# Antibody design against a Saponaria officinalis RNA ligase/cyclic nucleotide phosphodiesterase family protein

Target, whose residues carry no prefix: MTTNDAEKYAPFAIWGIPSENVKDRIEIINRALREEFGGPKLDPHLTVVGMTSLTRADALKRFNAACQGLKAYPAHTKGVSIGSSFWQCVYVLLDTNPEVMETSAHCRKHFGYTSDMDTPYMPHMSLLYANLTNEEKQKALEKANALDDQFGDLGFTIDRLELWITDANETLSSWEKVDEFHLQKHCH

Starting Fv, with heavy (H:) and light (L:) chains each numbered sequentially: VH: QVQLVESGGGVVQPGRSLRLSCAASGFTLSSYSMHWVRQAPGKGLEWVAVIRKRGGKKYYTDSVKGRFTISRDNSKNTLYLQMNTLRAEDTAVYYCARRIHYPYFDNVYSLDVWGKGTTVTVSS VL: DIQMTQSPSSLSASVGDRVTITCRASQSVNFALNWYQQKPGKAPKLLIYAALFLESGVPSRFSGSGSGTDFTLTISSLQPEDFATYYCQQSYSARYTFGGGTKVEIK

Predicted complex (target, then binder):
Amino acid sequence: MTTNDAEKYAPFAIWGIPSENVKDRIEIINRALREEFGGPKLDPHLTVVGMTSLTRADALKRFNAACQGLKAYPAHTKGVSIGSSFWQCVYVLLDTNPEVMETSAHCRKHFGYTSDMDTPYMPHMSLLYANLTNEEKQKALEKANALDDQFGDLGFTIDRLELWITDANETLSSWEKVDEFHLQKHCH
Amino acid sequence: QVQLVESGGGVVQPGRSLRLSCAASGFTLSSYSMHWVRQAPGKGLEWVAVIRKRGGKKYYTDSVKGRFTISRDNSKNTLYLQMNTLRAEDTAVYYCARRIHYPYFDNVYSLDVWGKGTTVTVSS
Amino acid sequence: DIQMTQSPSSLSASVGDRVTITCRASQSVNFALNWYQQKPGKAPKLLIYAALFLESGVPSRFSGSGSGTDFTLTISSLQPEDFATYYCQQSYSARYTFGGGTKVEIK
Repeated sequence: MTTNDAEKYAPFAIWGIPSENVKDRIEIINRALREEFGGPKLDPHLTVVGMTSLTRADALKRFNAACQGLKAYPAHTKGVSIGSSFWQCVYVLLDTNPEVMETSAHCRKHFGYTSDMDTPYMPHMSLLYANLTNEEKQKALEKANALDDQFGDLGFTIDRLELWITDANETLSSWEKVDEFHLQKHCH
Repeated sequence: QVQLVESGGGVVQPGRSLRLSCAASGFTLSSYSMHWVRQAPGKGLEWVAVIRKRGGKKYYTDSVKGRFTISRDNSKNTLYLQMNTLRAEDTAVYYCARRIHYPYFDNVYSLDVWGKGTTVTVSS
Repeated sequence: DIQMTQSPSSLSASVGDRVTITCRASQSVNFALNWYQQKPGKAPKLLIYAALFLESGVPSRFSGSGSGTDFTLTISSLQPEDFATYYCQQSYSARYTFGGGTKVEIK
């Protein structure tokens, strides 16, 4: 691990992990959508920092530094949507509340990004990865809403961040969890 | 269908002006950053200008700065490139292109929809 | 501006060949690197975004790799419709730049 990993660059991301009840609801929706439309099983998450070219040693150092002193924070879903690619096929948007936006900006700074983004961070959680036609995406959207009609307006907590290697393999078989950090609870 | 169609090209003498238009259909132009890219005969692609959706900020390649102005008319769903003080080196096919952001990725963009191009020839 | 150096400038290949095109950035662009295909008289078409990811509708024989400063486009088995010019382009800075292009011709 020490020599090859220290020199090799990989695509690292930071994920926020939703509370267990939200993970379960995403898994139910994802399973039903995959049964009809195909696509791989996904691990429920919110991308906090997207793919960043780092060595494993540097990613671990930056991840641990970013997580020091961070608190568990609230999130709220804001409707199910469809996108234009395998990687953004059917997903739920999150409200851009201060804690969600500030946690992402804080972690990005540790990963070497500037504080200003050209396009604002759009927090979301994928419900389906698949290559679908626009007609199929519309059907998938309707099915997601029918399966769980309150999922698009739901409050929850993010209390864990995870460090992952992600890549462009649509089977997701190359995705690897590298580390995790449990966020501090707020008092009371 | 999402589509971009350029017009307004032609043959002009050096020092003259032209205005290129890019009509968008199938999407709302003001919701996207929009670009102009040109290609001189037998040459590669050269980025020219962008107008961003947020605040309408504009950026230009150095060779056209002060001479070209990118703009849009949201009511007509149309992008423009005003080209003043044209030079022989401005001879090219001009493409308009739509920029897309990939929310799954930080700071990653591409030009996902291109028009057919319109030809500008600047010669004496 | 970030300079994009593409190599080779041209190549000749036969149908079925594996083709590899490289792109080098003058500074790190992380994953903000795209590949476009352009056929004569036509507009460019997006093939690969974020260095690694295939645009919808693009055949799986196309693939991208790399990050930072060094990037590769690969066509695993060249088809007749793949004879075209290929461009890399960085979107890391506000001022985009393209590589010089690689013309892929029939041998």

All structures and effects described here come from computational prediction, not from measurement.

## Step 1: L:A32F

L:A32, in CDR-L1, has no steady target contact. The L:A32F variant's predicted grip is looser than before. The new ring packs on Y113, but H:R54 leaves P120 and H:R99 loses its hydrogen bond to T119, so the added bulk may unsettle the heavy chain's fit.

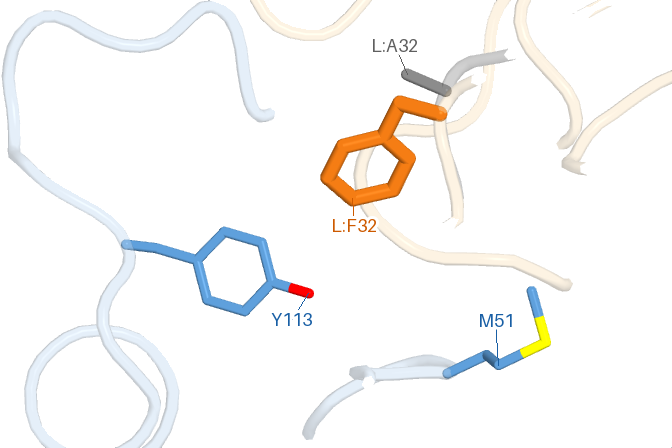
L:A32F near M51 and Y113, with the old side chain gray, the new one orange and target residues blue. In every panel, a dashed line is a polar contact in that particular model; the discussion ignores those that don't recur across predictions.

## Step 2: H:F105N/L:N30R

H:F105, in CDR-H3, packs on M51. L:N30, in CDR-L1, rests on T52 and hydrogen-bonds to Y113 and the S53 backbone. With both replacements in place, the binder is predicted to fall far below the parent sequence. The asparagine only grazes M51, and the arginine meets S53 without those hydrogen bonds. Either loss could be responsible.

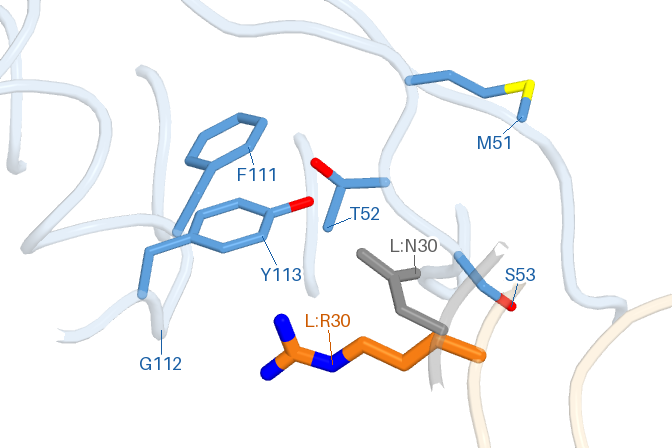
L:N30R with M51, T52, S53 and Y113.

## Step 3: L:F53E

L:F53, in CDR-L2, lies against M51, W87, D167 and A168. Carrying L:F53E, the binder is severely impaired in predicted binding. The model cannot place this variant reliably, so its contacts are unknown. A carboxylate is plausibly unwelcome on a largely nonpolar patch beside acidic D167.

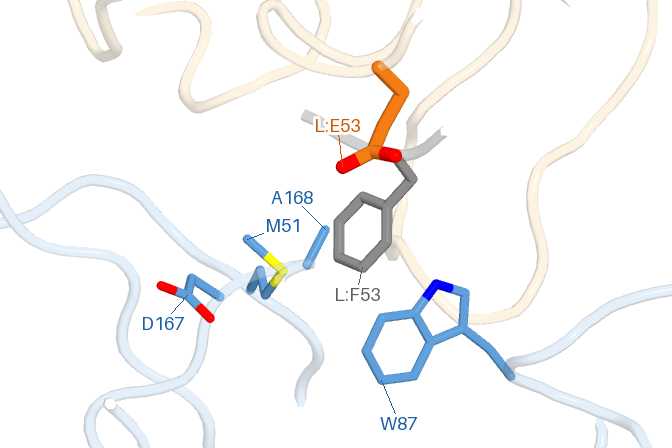
L:F53E with M51, W87, D167 and A168.

## Step 4: H:R99K

H:R99, in CDR-H3, forms a salt bridge with D118 and a hydrogen bond to T119. The H:R99K variant's modelled grip is tighter than before, making it the parent sequence. Lysine gives up T119 but keeps the salt bridge and also packs against D118. Its smaller charged tip may fit this aspartate more easily.

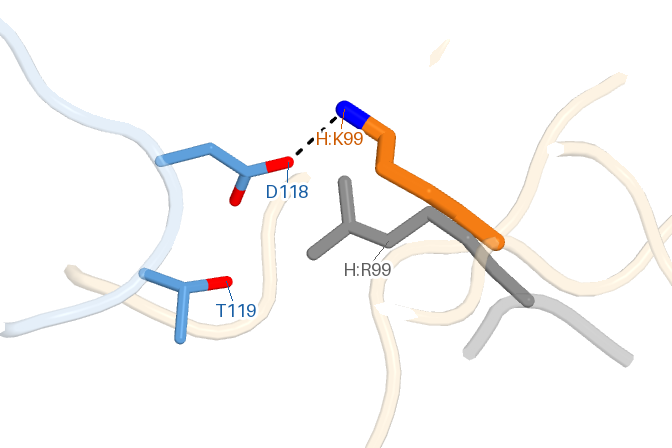
H:R99K with D118 and T119.

## Step 5: H:Y104S

H:Y104, in CDR-H3, packs on W87. With H:Y104S in place, the binder roughly matches the parent sequence in the prediction and is not kept. Serine merely brushes G50, M51, W87, Q88 and H124, which suggests that the tyrosine ring brings little net benefit.

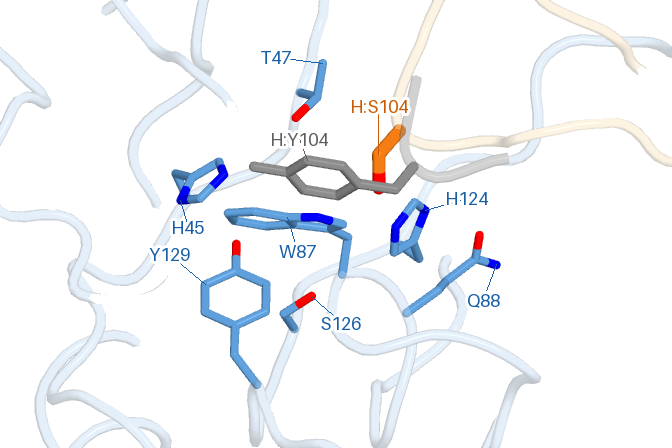
H:Y104S with W87, Q88 and H124.

## Step 6: H:Y104K

The same tyrosine on W87 now becomes lysine. Carrying H:Y104K, the binder is impaired in computed binding. Lysine reaches W87 and W175, while the H:R52 salt bridge to D116 and the packing of H:H101 on T119 and H:D106 on R108 disappear. A charge among these aromatic rings is probably costly.

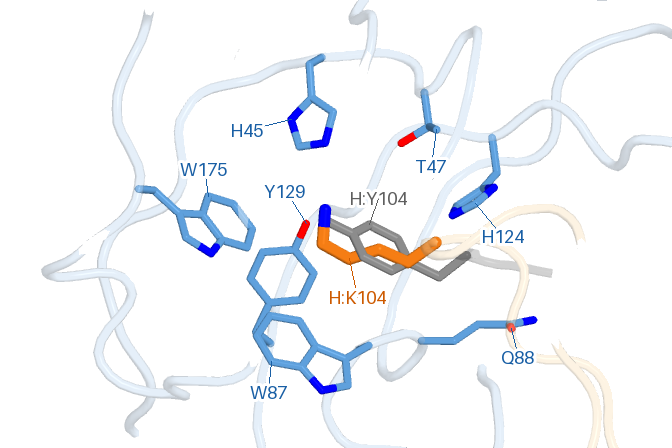
H:Y104K with W87, Y129 and W175.

## Step 7: H:R52Y/H:R54L

In CDR-H2, H:R52 forms salt bridges with D116 and D118, while H:R54 hydrogen-bonds to the M117 backbone and rests on P120. This variant's expected grip is looser than before. Tyrosine still packs on D118 and leucine on P120, but the polar links are gone. The acidic loop likely prefers positive partners, though the two effects cannot be separated.

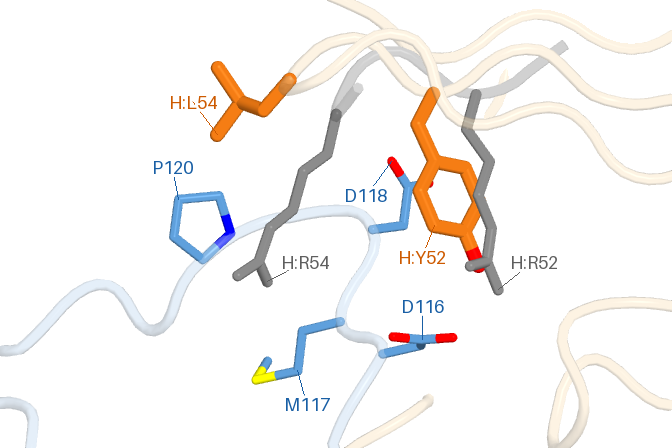
H:R52Y/H:R54L with D116, M117, D118 and P120.

## Step 8: L:Y96L

L:Y96, in CDR-L3, makes no lasting contact with the target. With L:Y96L in place, the binder is predicted to underperform the parent sequence. Leucine makes none either, yet H:R52 loses its D116 salt bridge and H:D106 its packing on R108. The tyrosine may support the neighboring heavy-chain loops.

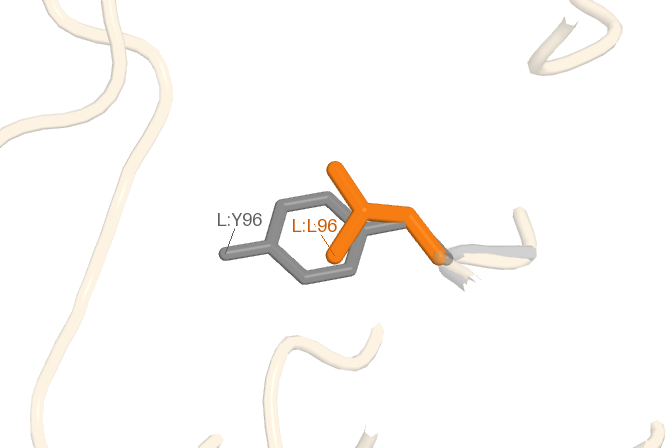
L:Y96L, with the old binder overlaid on the new pose and no target residue near enough to draw.

## Step 9: H:F105Y/L:Y49L

H:F105 packs on M51, and framework residue L:Y49 just skims W87. Carrying both replacements, the binder is weaker in modelled binding. The new tyrosine stays on M51, the leucine has no steady target contact, and L:F53 slips off M51. Poorer packing around that methionine could explain the result, with either replacement at fault.

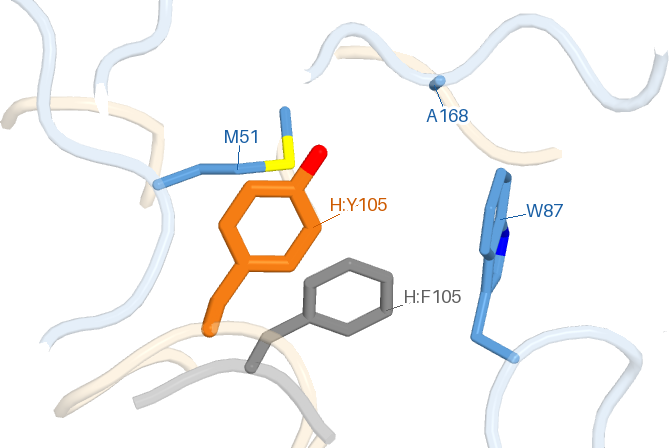
H:F105Y with M51, W87 and A168.

## Step 10: H:R54G/H:K57N

H:R54 contacts P120 and the M117 backbone, and H:K57, also in CDR-H2, forms a salt bridge with D116. This variant's predicted grip is about as tight as before, so the parent sequence stays. Neither new residue holds the target, and the H:R52 bridge to D116 goes too. Light-chain gains may compensate: L:Y92 packs on Y113 and M117, and L:Y96 hydrogen-bonds to D118.

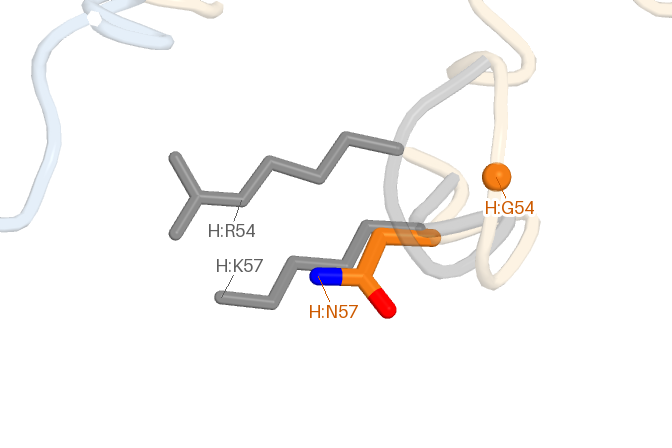
H:R54G/H:K57N, with the old binder overlaid on the new pose and no target residue within drawing range.

## Step 11: L:F53T

In the current parent sequence, L:F53 covers M51, W87 and A168. With L:F53T in place, the binder is computed to be about level with it, and the replacement is dropped. Threonine hardly reaches W87 and A168, while H:F105 picks up A168. The ring seems dispensable when its replacement is uncharged.

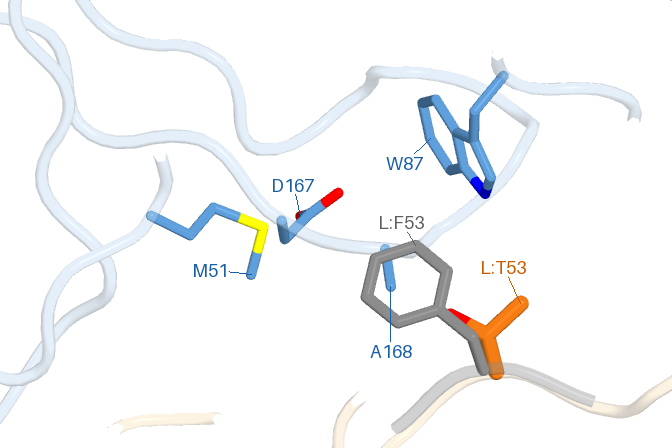
L:F53T with M51, W87, D167 and A168.

## Step 12: H:Y104L

The tyrosine resting on W87 is now replaced by leucine. Carrying H:Y104L, the binder is improved in predicted binding and becomes the parent sequence. Leucine packs on both M51 and W87, although L:F53 leaves M51. It probably offers more nonpolar surface than serine and a closer fit than tyrosine, without lysine's charge.

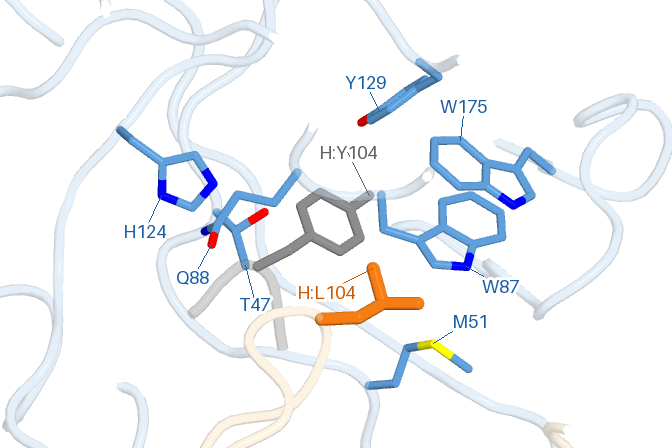
H:Y104L with M51, W87 and Q88.

## Step 13: H:Y109K/L:N30Q

H:Y109, in CDR-H3, packs on D118 and T119 and hydrogen-bonds to their backbone. L:N30 touches T52 and bonds to the S53 backbone. This variant's computed grip is looser than before. Glutamine keeps the S53 bond and adds packing on Y113, while lysine retains only the D118 backbone bond. Losing the ring may matter, but the pose also shifts, so the cause is uncertain.

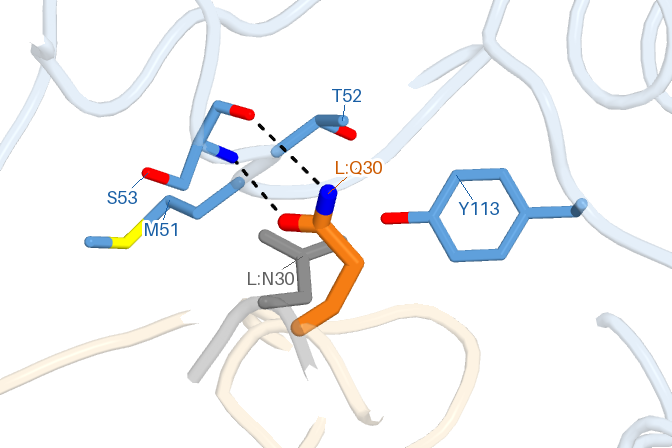
L:N30Q with M51, T52, S53 and Y113.

## Step 14: L:F31L

L:F31, in CDR-L1, packs on P11, M51, T52 and S53. With L:F31L in place, the binder is predicted to outperform the parent sequence and takes over that role. Leucine keeps all but T52, and L:F53 returns to M51. A smaller hydrophobe may ease crowding around the methionine.

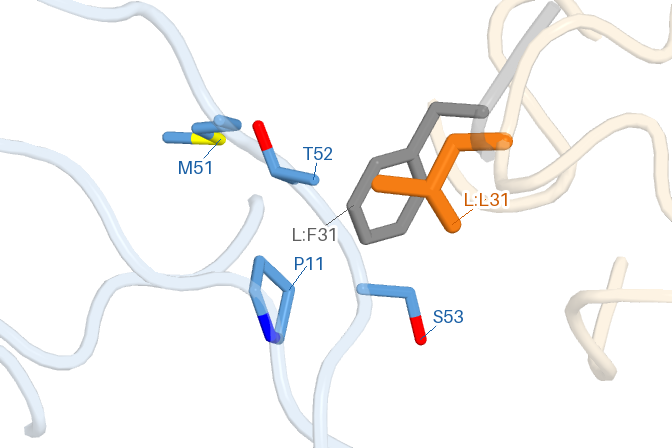
L:F31L with P11, M51, T52 and S53.

## Step 15: H:Y109P

H:Y109 lies on D118 and hydrogen-bonds to the T119 backbone. Carrying H:Y109P, the binder is greatly impaired in expected binding. Proline scarcely meets D118, H:K57 loses its D116 salt bridge, and L:L31 leaves P11. Proline lacks tyrosine's reach and hydroxyl, and its constrained backbone may also distort CDR-H3.

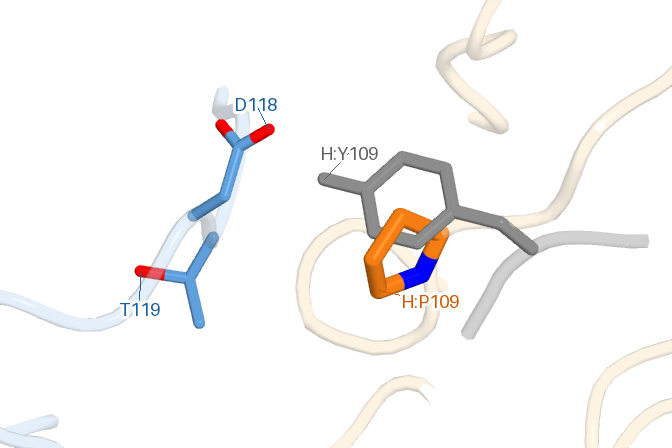
H:Y109P with D118 and T119.

## Step 16: H:G55E/L:F53I

H:G55, in CDR-H2, has no steady target contact, while L:F53 packs on M51, W87 and A168. This variant's predicted grip is tighter than before, and both replacements are kept. The glutamate stays clear of the target, and isoleucine packs only on A168. Elsewhere, H:L104 gains A168, H:D106 gains M117 and H:R54 gains D118, while L:L31 loses P11. The heavy chain may be seating more closely, but neither replacement can be credited alone.

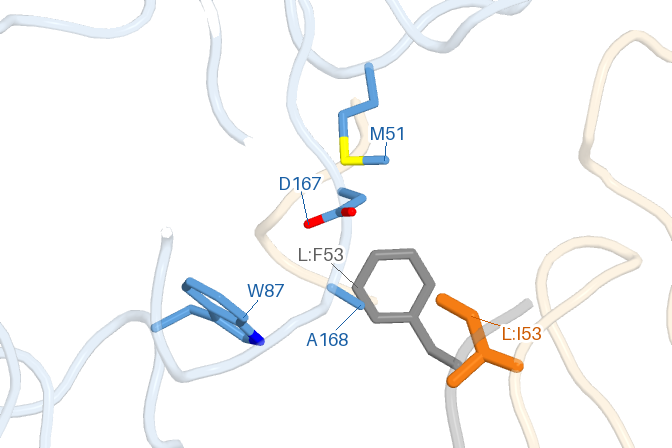
L:F53I with M51, W87, D167 and A168.

## What this target wants

The best design carries H:G55E/H:R99K/H:Y104L/L:F31L/L:F53I. It has a confidently modelled interface and is predicted to bind far better than the starting Fv.

Final sequence: VH: QVQLVESGGGVVQPGRSLRLSCAASGFTLSSYSMHWVRQAPGKGLEWVAVIRKREGKKYYTDSVKGRFTISRDNSKNTLYLQMNTLRAEDTAVYYCARKIHYPLFDNVYSLDVWGKGTTVTVSS VL: DIQMTQSPSSLSASVGDRVTITCRASQSVNLALNWYQQKPGKAPKLLIYAALILESGVPSRFSGSGSGTDFTLTISSLQPEDFATYYCQQSYSARYTFGGGTKVEIK

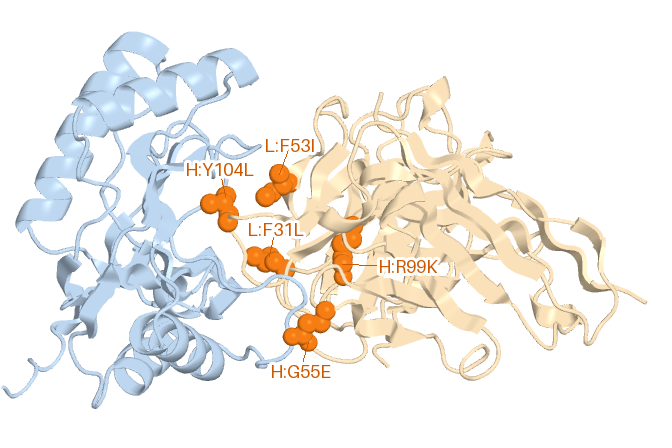
The final complex, with the target pale blue, the binder pale orange and side chains that differ from the start as orange spheres.

Along the D116–P120 loop, the predictions favor positive charge, with lysine at H:99 facing D118 and arginine at H:52 bridging D116 and D118. H:Y109 supplies packing and hydrogen bonds there. H:R54 and H:K57 also engage the loop, but can be replaced together at little predicted cost.

Around M51, W87 and A168, the predictions favor medium-sized aliphatic side chains: leucine at H:104 and L:31, and isoleucine at L:53, though that was tested only alongside H:G55E. H:F105 stays on M51. Nearby, H:D106 pairs with R108 and the G50 backbone, while L:N30 and L:S67 hydrogen-bond to S53. Of these last four residues, none was varied alone.

The predictions argue against glutamate at L:53, lysine at H:104, proline at H:109 and phenylalanine at L:32. They also favor keeping L:Y96, even though it makes no steady contact with the target in the final design.